Side-chain preferences of a minibinder on the surface of a thioredoxin

The surface covered by this binder belongs to a thioredoxin from unclassified Armatimonadota. It comprises a largely hydrophobic patch formed by helices and an adjoining stretch of strands and loops, with charged side chains around the rim. All structures and outcomes described here are computed predictions, and none has been measured experimentally.

Target sequence: MSNPIIQLTTANFKSEVLDNETPILIDFWAPWCGPCRAMKPILAEVAETVAGKARIAQLNVDDEPEIASIFGISSIPTCYLMKGNRALTSFTGVLPPGEVASRILAKVDTV

Starting binder, 86 residues: GKFRMMSEEEFEEYAKYMGDPGAKFFKKLSKEFEGMTKKEIRKEMRKIIKELKANAEDDEDNEEFNAAIGAQVIFFFMVQEMDEDD

Modelled complex:
Amino acid sequence: MSNPIIQLTTANFKSEVLDNETPILIDFWAPWCGPCRAMKPILAEVAETVAGKARIAQLNVDDEPEIASIFGISSIPTCYLMKGNRALTSFTGVLPPGEVASRILAKVDTV
Amino acid sequence: GKFRMMSEEEFEEYAKYMGDPGAKFFKKLSKEFEGMTKKEIRKEMRKIIKELKANAEDDEDNEEFNAAIGAQVIFFFMVQEMDEDD
């Protein structure tokens, strides 16, 4: 397994995101969110496509409301692409895996 | 506990990875938060990001909003170490 989806919490956010220079796409989701369930299989496919260039994570906004607040999350699913403490891009809603991967690669491949 | 501005060396360590707009925003927030408690900072952070998001019009690559996110993440973990001070 080369690129497993990371379950982000307050306890591991610093080490996985801030202290790691490899870009990471964070999916903000909640159990009550019907469309959010479609993201997990999409992100599994994206993780294979971007392996070695970016990591994939999910963060449950019900469990981590303070982190969701920091990102100004007002609708879900919402994804942020982070590199350390820098947000590179974001998007809201369910997107096809090719589109998600393309958005990630556009930001990590320009440097 | 109450927030105090970080040293120049601490600030430079965080600023390396922000780019110019992020570093300016981070320094501005450090001044605004001076003397605030942990609770006050968190409340102000929510207010700031809400206002910036309203002005960004959901532009996915809005540089100011993205810089604010970065600064907010750093401040969240910095103030995590503070006493609640109720």

Initially, the binder's fourth helix lays Ile69, Val73, Phe76 and Phe77 over a patch that includes target Phe13, Leu18, Ile70 and Phe71. The preceding loop pairs Glu60 and Asp61 with target Arg103 and Lys107. Each variant is made from, and compared with, the best design so far, called the incumbent. Residues are the binder's unless assigned to the target.

(1) With glycine in place of Tyr17 and arginine in place of Asn66, the variant ranks about level with the starting design, which remains the incumbent. Position 17 loses only marginal contacts. Asn66 rests against target Ala87, whereas the longer arginine also reaches target Leu88 and Thr89 and hydrogen-bonds to the strand's backbone. The salt bridges of Glu60 and Asp61 disappear, however, perhaps cancelling that gain.

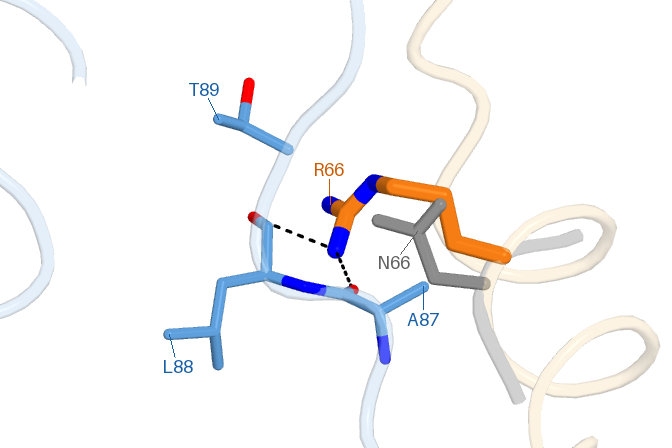
Arginine (orange) in place of binder Asn66 (gray), with target Ala87, Leu88 and Thr89 in blue. Here and below, any dashes link polar atoms that lie close in one sampled model; the text follows the consensus of the predictions, so the two can differ.

(2) This variant has tyrosine in place of Phe65, valine in place of Gly70 and histidine in place of Phe76, and it ranks far lower. No reliable binding arrangement emerges, so new contacts cannot be read. In the incumbent, Phe65 meets target Tyr80, Gly70 grazes target Asn85, and Phe76 covers target Thr10, Glu66, Ile67 and Ile70. A polar histidine may suit those isoleucines poorly, although the mutations are not separated here.

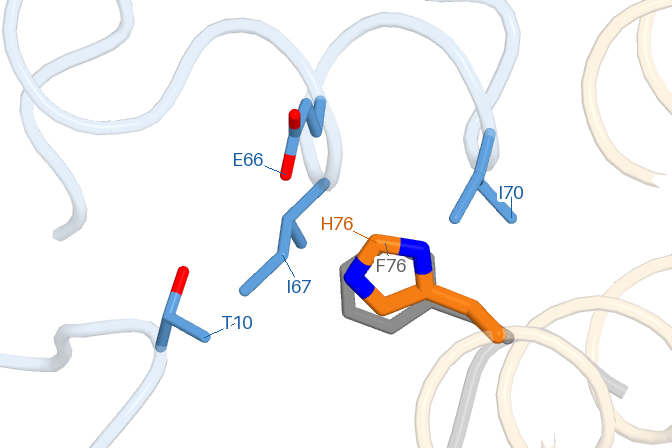
Histidine in place of binder Phe76, with target Thr10, Glu66, Ile67 and Ile70.

(3) Phenylalanine in place of Tyr17, leucine in place of Ile49 and leucine in place of Gln80 are together predicted to weaken binding. Positions 17 and 80 remain peripheral, while Leu49 adds target Ile70 and Phe71 to the existing contact with target Gly72. These contacts do not explain the decline.

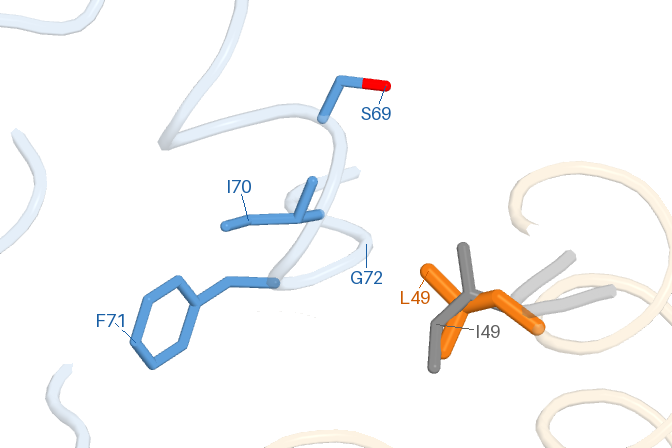
Leucine in place of binder Ile49, with target Ile70, Phe71 and Gly72.

(4) With glycine in place of Tyr17, threonine in place of Gly19 and leucine in place of Val73, the modelled interface improves, and this variant becomes the incumbent. Leucine keeps valine's contacts with target Phe13, Leu18 and Phe71 and extends to target Ile70, plausibly filling the hydrophobic patch better. Gly17 stays marginal, Thr19 settles against target Arg86, and the Lys16 backbone bonds to target Asn85. Losses include the salt bridge from Arg42 to target Glu66. No single mutation can be credited.

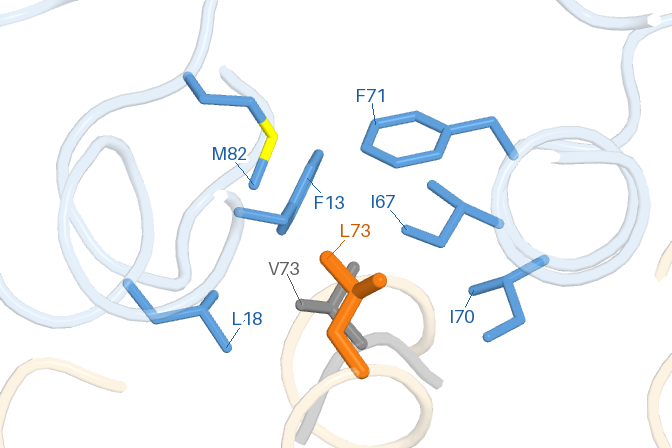
Leucine in place of binder Val73, with target Phe13, Leu18, Ile70 and Phe71.

(5) Arginine in place of Glu60, combined with phenylalanine in place of Leu73, is expected to hurt severely. Glu60 hydrogen-bonds to target Ser90 and Thr92, whereas arginine brings a positive charge close to target Arg103. Phenylalanine retains leucine's partners and adds target Ile67. Charge repulsion is a likely cost, and the ring may also be too bulky despite its wider contact.

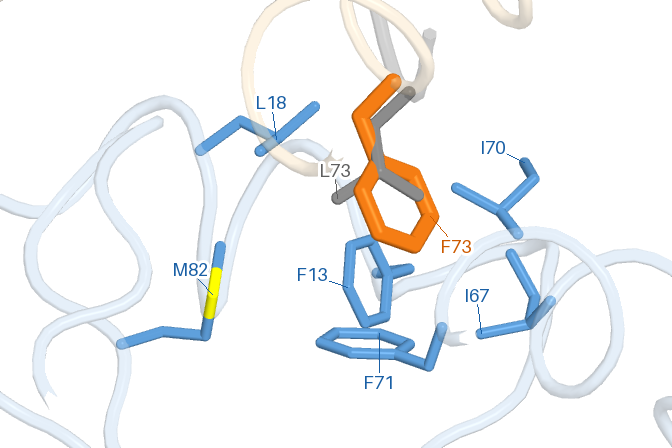
Phenylalanine in place of binder Leu73, with target Phe13, Leu18, Ile67, Ile70 and Phe71.

(6) A variant carrying leucine in place of Lys16 and proline in place of Gln80 ranks lower. The backbone hydrogen bond from position 16 to target Asn85 is lost, as is the faint contact of position 80 with target Thr10. Proline lacks an amide hydrogen and may disturb the fourth helix. Restored salt bridges at Glu60 and Asp61 do not compensate.

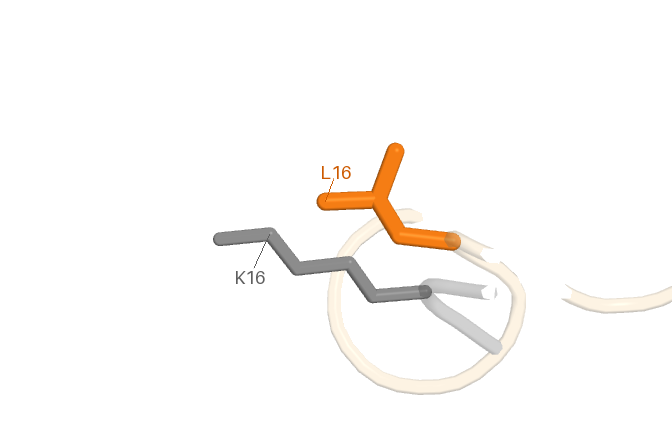
Leucine in place of binder Lys16, with no target residue near enough to draw.

(7) Given tyrosine in place of Asn66, methionine in place of Phe76 and aspartate in place of Phe77, the modelled interface deteriorates. Tyrosine spreads beyond target Ala87 and bonds to target Ser90, while methionine trades target Thr10 for target Ile67. Aspartate forms a salt bridge with target Lys14 but abandons the ring's packing against target Thr10, Phe13 and Leu18. That lost hydrophobic cover may outweigh the new polar contacts.

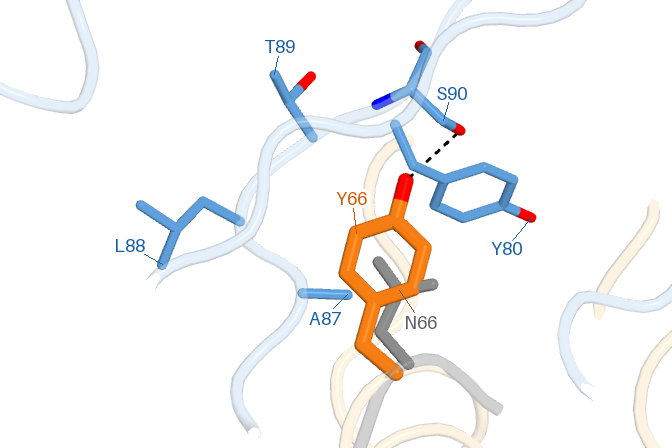
Tyrosine in place of binder Asn66, with target Tyr80 and Ala87 through Ser90.

(8) Tyrosine in place of Lys16 and lysine in place of Glu60 leave the ranking essentially unchanged, and neither is kept. The bond to target Asn85 survives, consistent with its use of the binder's backbone. Lys60 gives up the hydrogen bonds to target Ser90 and Thr92, suggesting that they contribute little.

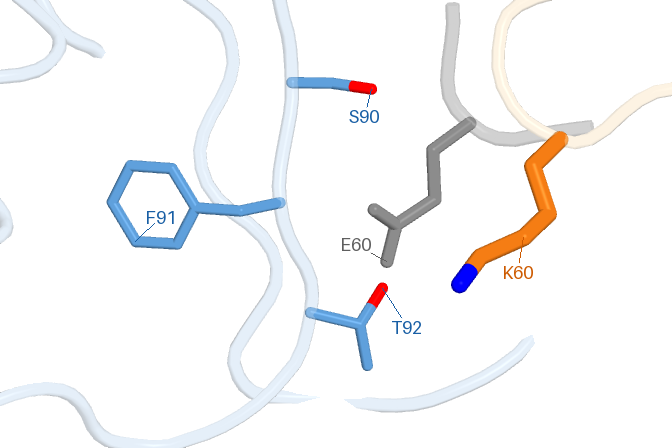
Lysine in place of binder Glu60, with target Ser90, Phe91 and Thr92.

(9) Alanine in place of Lys53 and tyrosine in place of Phe65 are together predicted to strengthen binding, and both pass into the incumbent. Alanine largely withdraws from target Gly72. Tyrosine preserves the ring's contact with target Phe71 and adds a hydrogen bond to the backbone of that same glycine, so the shorter side chain may make room for the hydroxyl. Asp61 also regains its salt bridge with target Lys107.

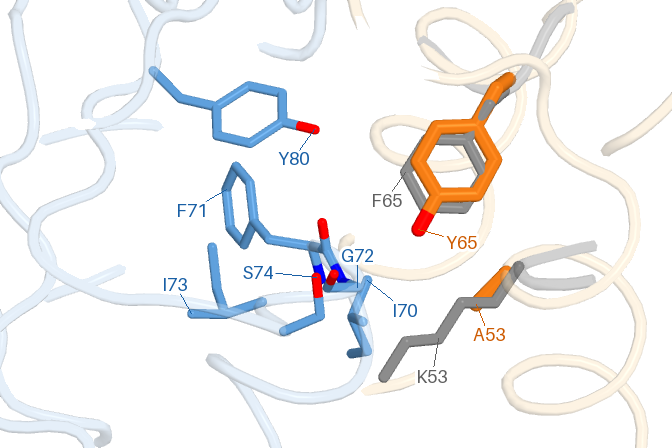
Tyrosine in place of binder Phe65 and alanine in place of Lys53, with target Phe71, Gly72 and Tyr80.

(10) With threonine in place of Leu73 and phenylalanine in place of Ile74, the design ranks much lower. The binder can no longer be placed on the target with confidence. Small, polar threonine is probably a poor substitute within the hydrophobic patch, and phenylalanine may crowd target Asn85, against which Ile74 rests.

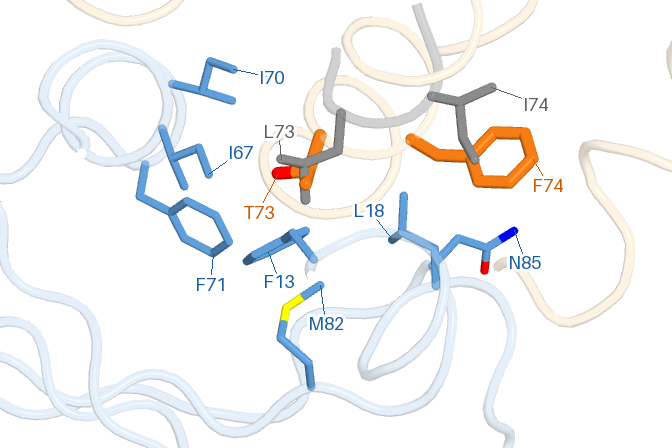
Threonine in place of binder Leu73 and phenylalanine in place of Ile74, with target Phe13, Leu18, Phe71 and Asn85.

(11) Valine in place of Ala15 and tyrosine in place of Phe77 make little difference to predicted binding, so the incumbent stands. Position 15 loses a glancing contact with target Asn85. Tyrosine keeps the phenylalanine's packing, reaches target Ile67 and bonds to the backbone of target Thr10. The shared aromatic ring seems to matter more than the added hydroxyl.

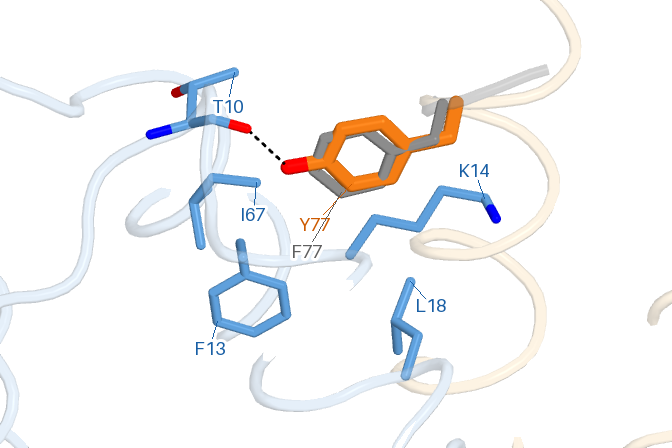
Tyrosine in place of binder Phe77, with target Thr10, Phe13, Lys14, Leu18 and Ile67.

(12) With isoleucine in place of Asn66 and valine in place of Leu73, the modelled interface deteriorates sharply. Position 66 still touches target Ala87, but the return to valine forfeits target Ile70. The hydrogen bonds from Tyr65 to target Gly72 and from Asp61 to target Thr89 also vanish. A shorter side chain at 73 may alter how the binder sits, although isoleucine could share responsibility.

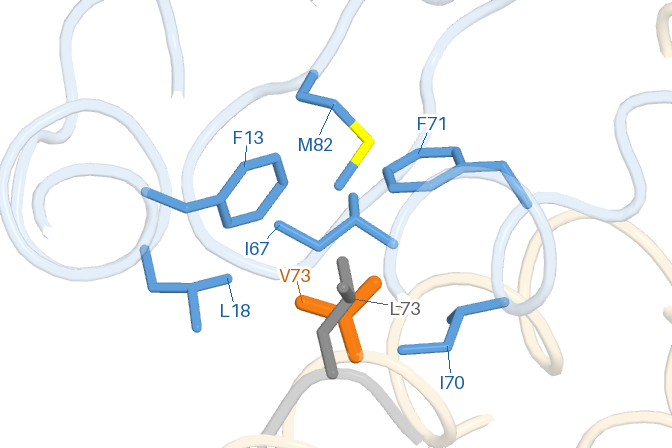
Valine in place of binder Leu73, with target Phe13, Leu18, Ile70 and Phe71.

(13) Asparagine in place of Leu73, paired with tyrosine in place of Phe77, is predicted to weaken binding greatly. Asparagine loses target Ile70 and sets a polar amide against target Phe13, Leu18 and Phe71, while Tyr65 again loses its hydrogen bond. Tyr77 behaves much as in variant 11, where it is tolerated, making asparagine the likelier cause.

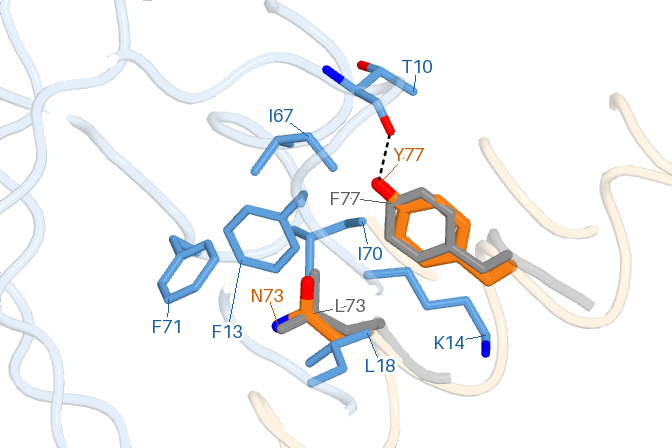
Tyrosine in place of binder Phe77 and asparagine in place of Leu73, with target Thr10, Phe13, Leu18 and Phe71.

(14) Glutamine in place of Tyr14 and tyrosine in place of Asp61 are expected to hurt considerably. Neither new residue holds a stable contact with the target. Tyr14 only brushes target Asn85, whereas Asp61 hydrogen-bonds to target Thr89 and pairs with target Lys107. Removal of the carboxylate is the more evident explanation, though Tyr14 might also support the binder's fold.

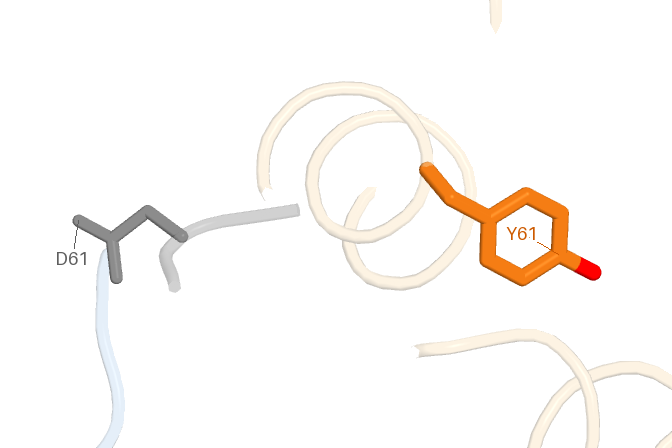
Tyrosine in place of binder Asp61, with the old binder laid onto the new pose and no target residue near enough to draw.

(15) The variant with threonine in place of Met18 and tyrosine in place of Leu73 ranks far below the incumbent. It yields no dependable model of the complex. Met18 has only slight contact with target Asn85 to lose, so suspicion falls on position 73, where a large ring with a polar tip would have to occupy leucine's hydrophobic seat.

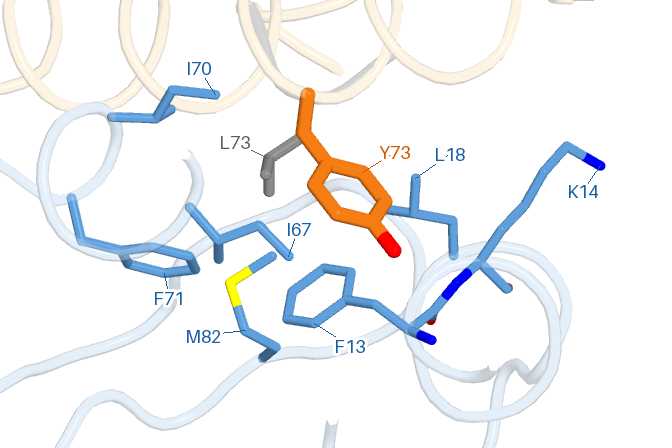
Tyrosine in place of binder Leu73, laid onto the earlier design's pose, with target Phe13, Leu18, Ile70 and Phe71.

(16) Valine in place of Gly70 and valine in place of Ile74 are expected to help, and both are retained. Where glycine merely grazes target Asn85, Val70 lies against target Asn85, Arg86 and Ala87, while the shorter Val74 recedes from that asparagine. The backbones of Tyr14 and Gly17 gain hydrogen bonds to target Asn85 and Arg86, respectively. Moving bulk by one helical turn may fit this surface better. With Tyr65 and Val70 both now accepted, histidine becomes the main suspect in variant 2, although the surrounding sequence differs.

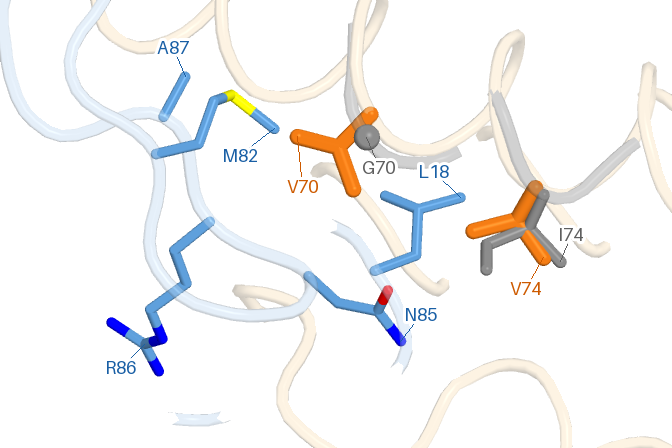
Valines in place of binder Gly70 and Ile74, with target Leu18, Asn85, Arg86 and Ala87.

Variant 16 is the best design overall, ranking far above the start with a confidently predicted interface. It carries Gly17, Thr19 and Leu73 from variant 4, Ala53 and Tyr65 from variant 9, and its own Val70 and Val74.

Final binder sequence: GKFRMMSEEEFEEYAKGMTDPGAKFFKKLSKEFEGMTKKEIRKEMRKIIKELAANAEDDEDNEEYNAAIVAQLVFFFMVQEMDEDD

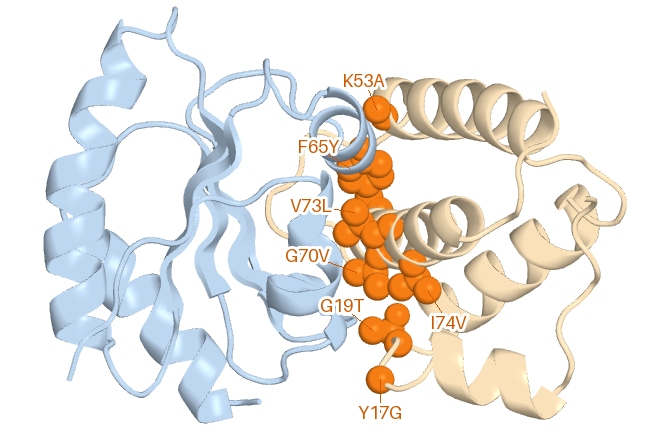
The final complex, with the target pale blue, the binder pale orange and side chains that differ from the start as orange spheres.

Against this target, the predictions favor a hydrophobic helix face centred on leucine at position 73, touching target Phe13, Leu18, Ile70 and Phe71. Every variant replacing it with a smaller, polar or aromatic residue ranks far lower, although each carries a second mutation. Ile69, Phe76 and an aromatic ring at 77 complete this face.

Around that core, the predictions favor valines at 70 and 74 near target Asn85, tyrosine at 65 paired with alanine at 53 near target Gly72, and aspartate at 61 beside target Thr89. Backbone hydrogen bonds to target Asn85 and Arg86 line the rim. With the caution due to combined mutations, they argue against histidine at 76, aspartate at 77, proline in the fourth helix and a positive charge directed at target Arg103.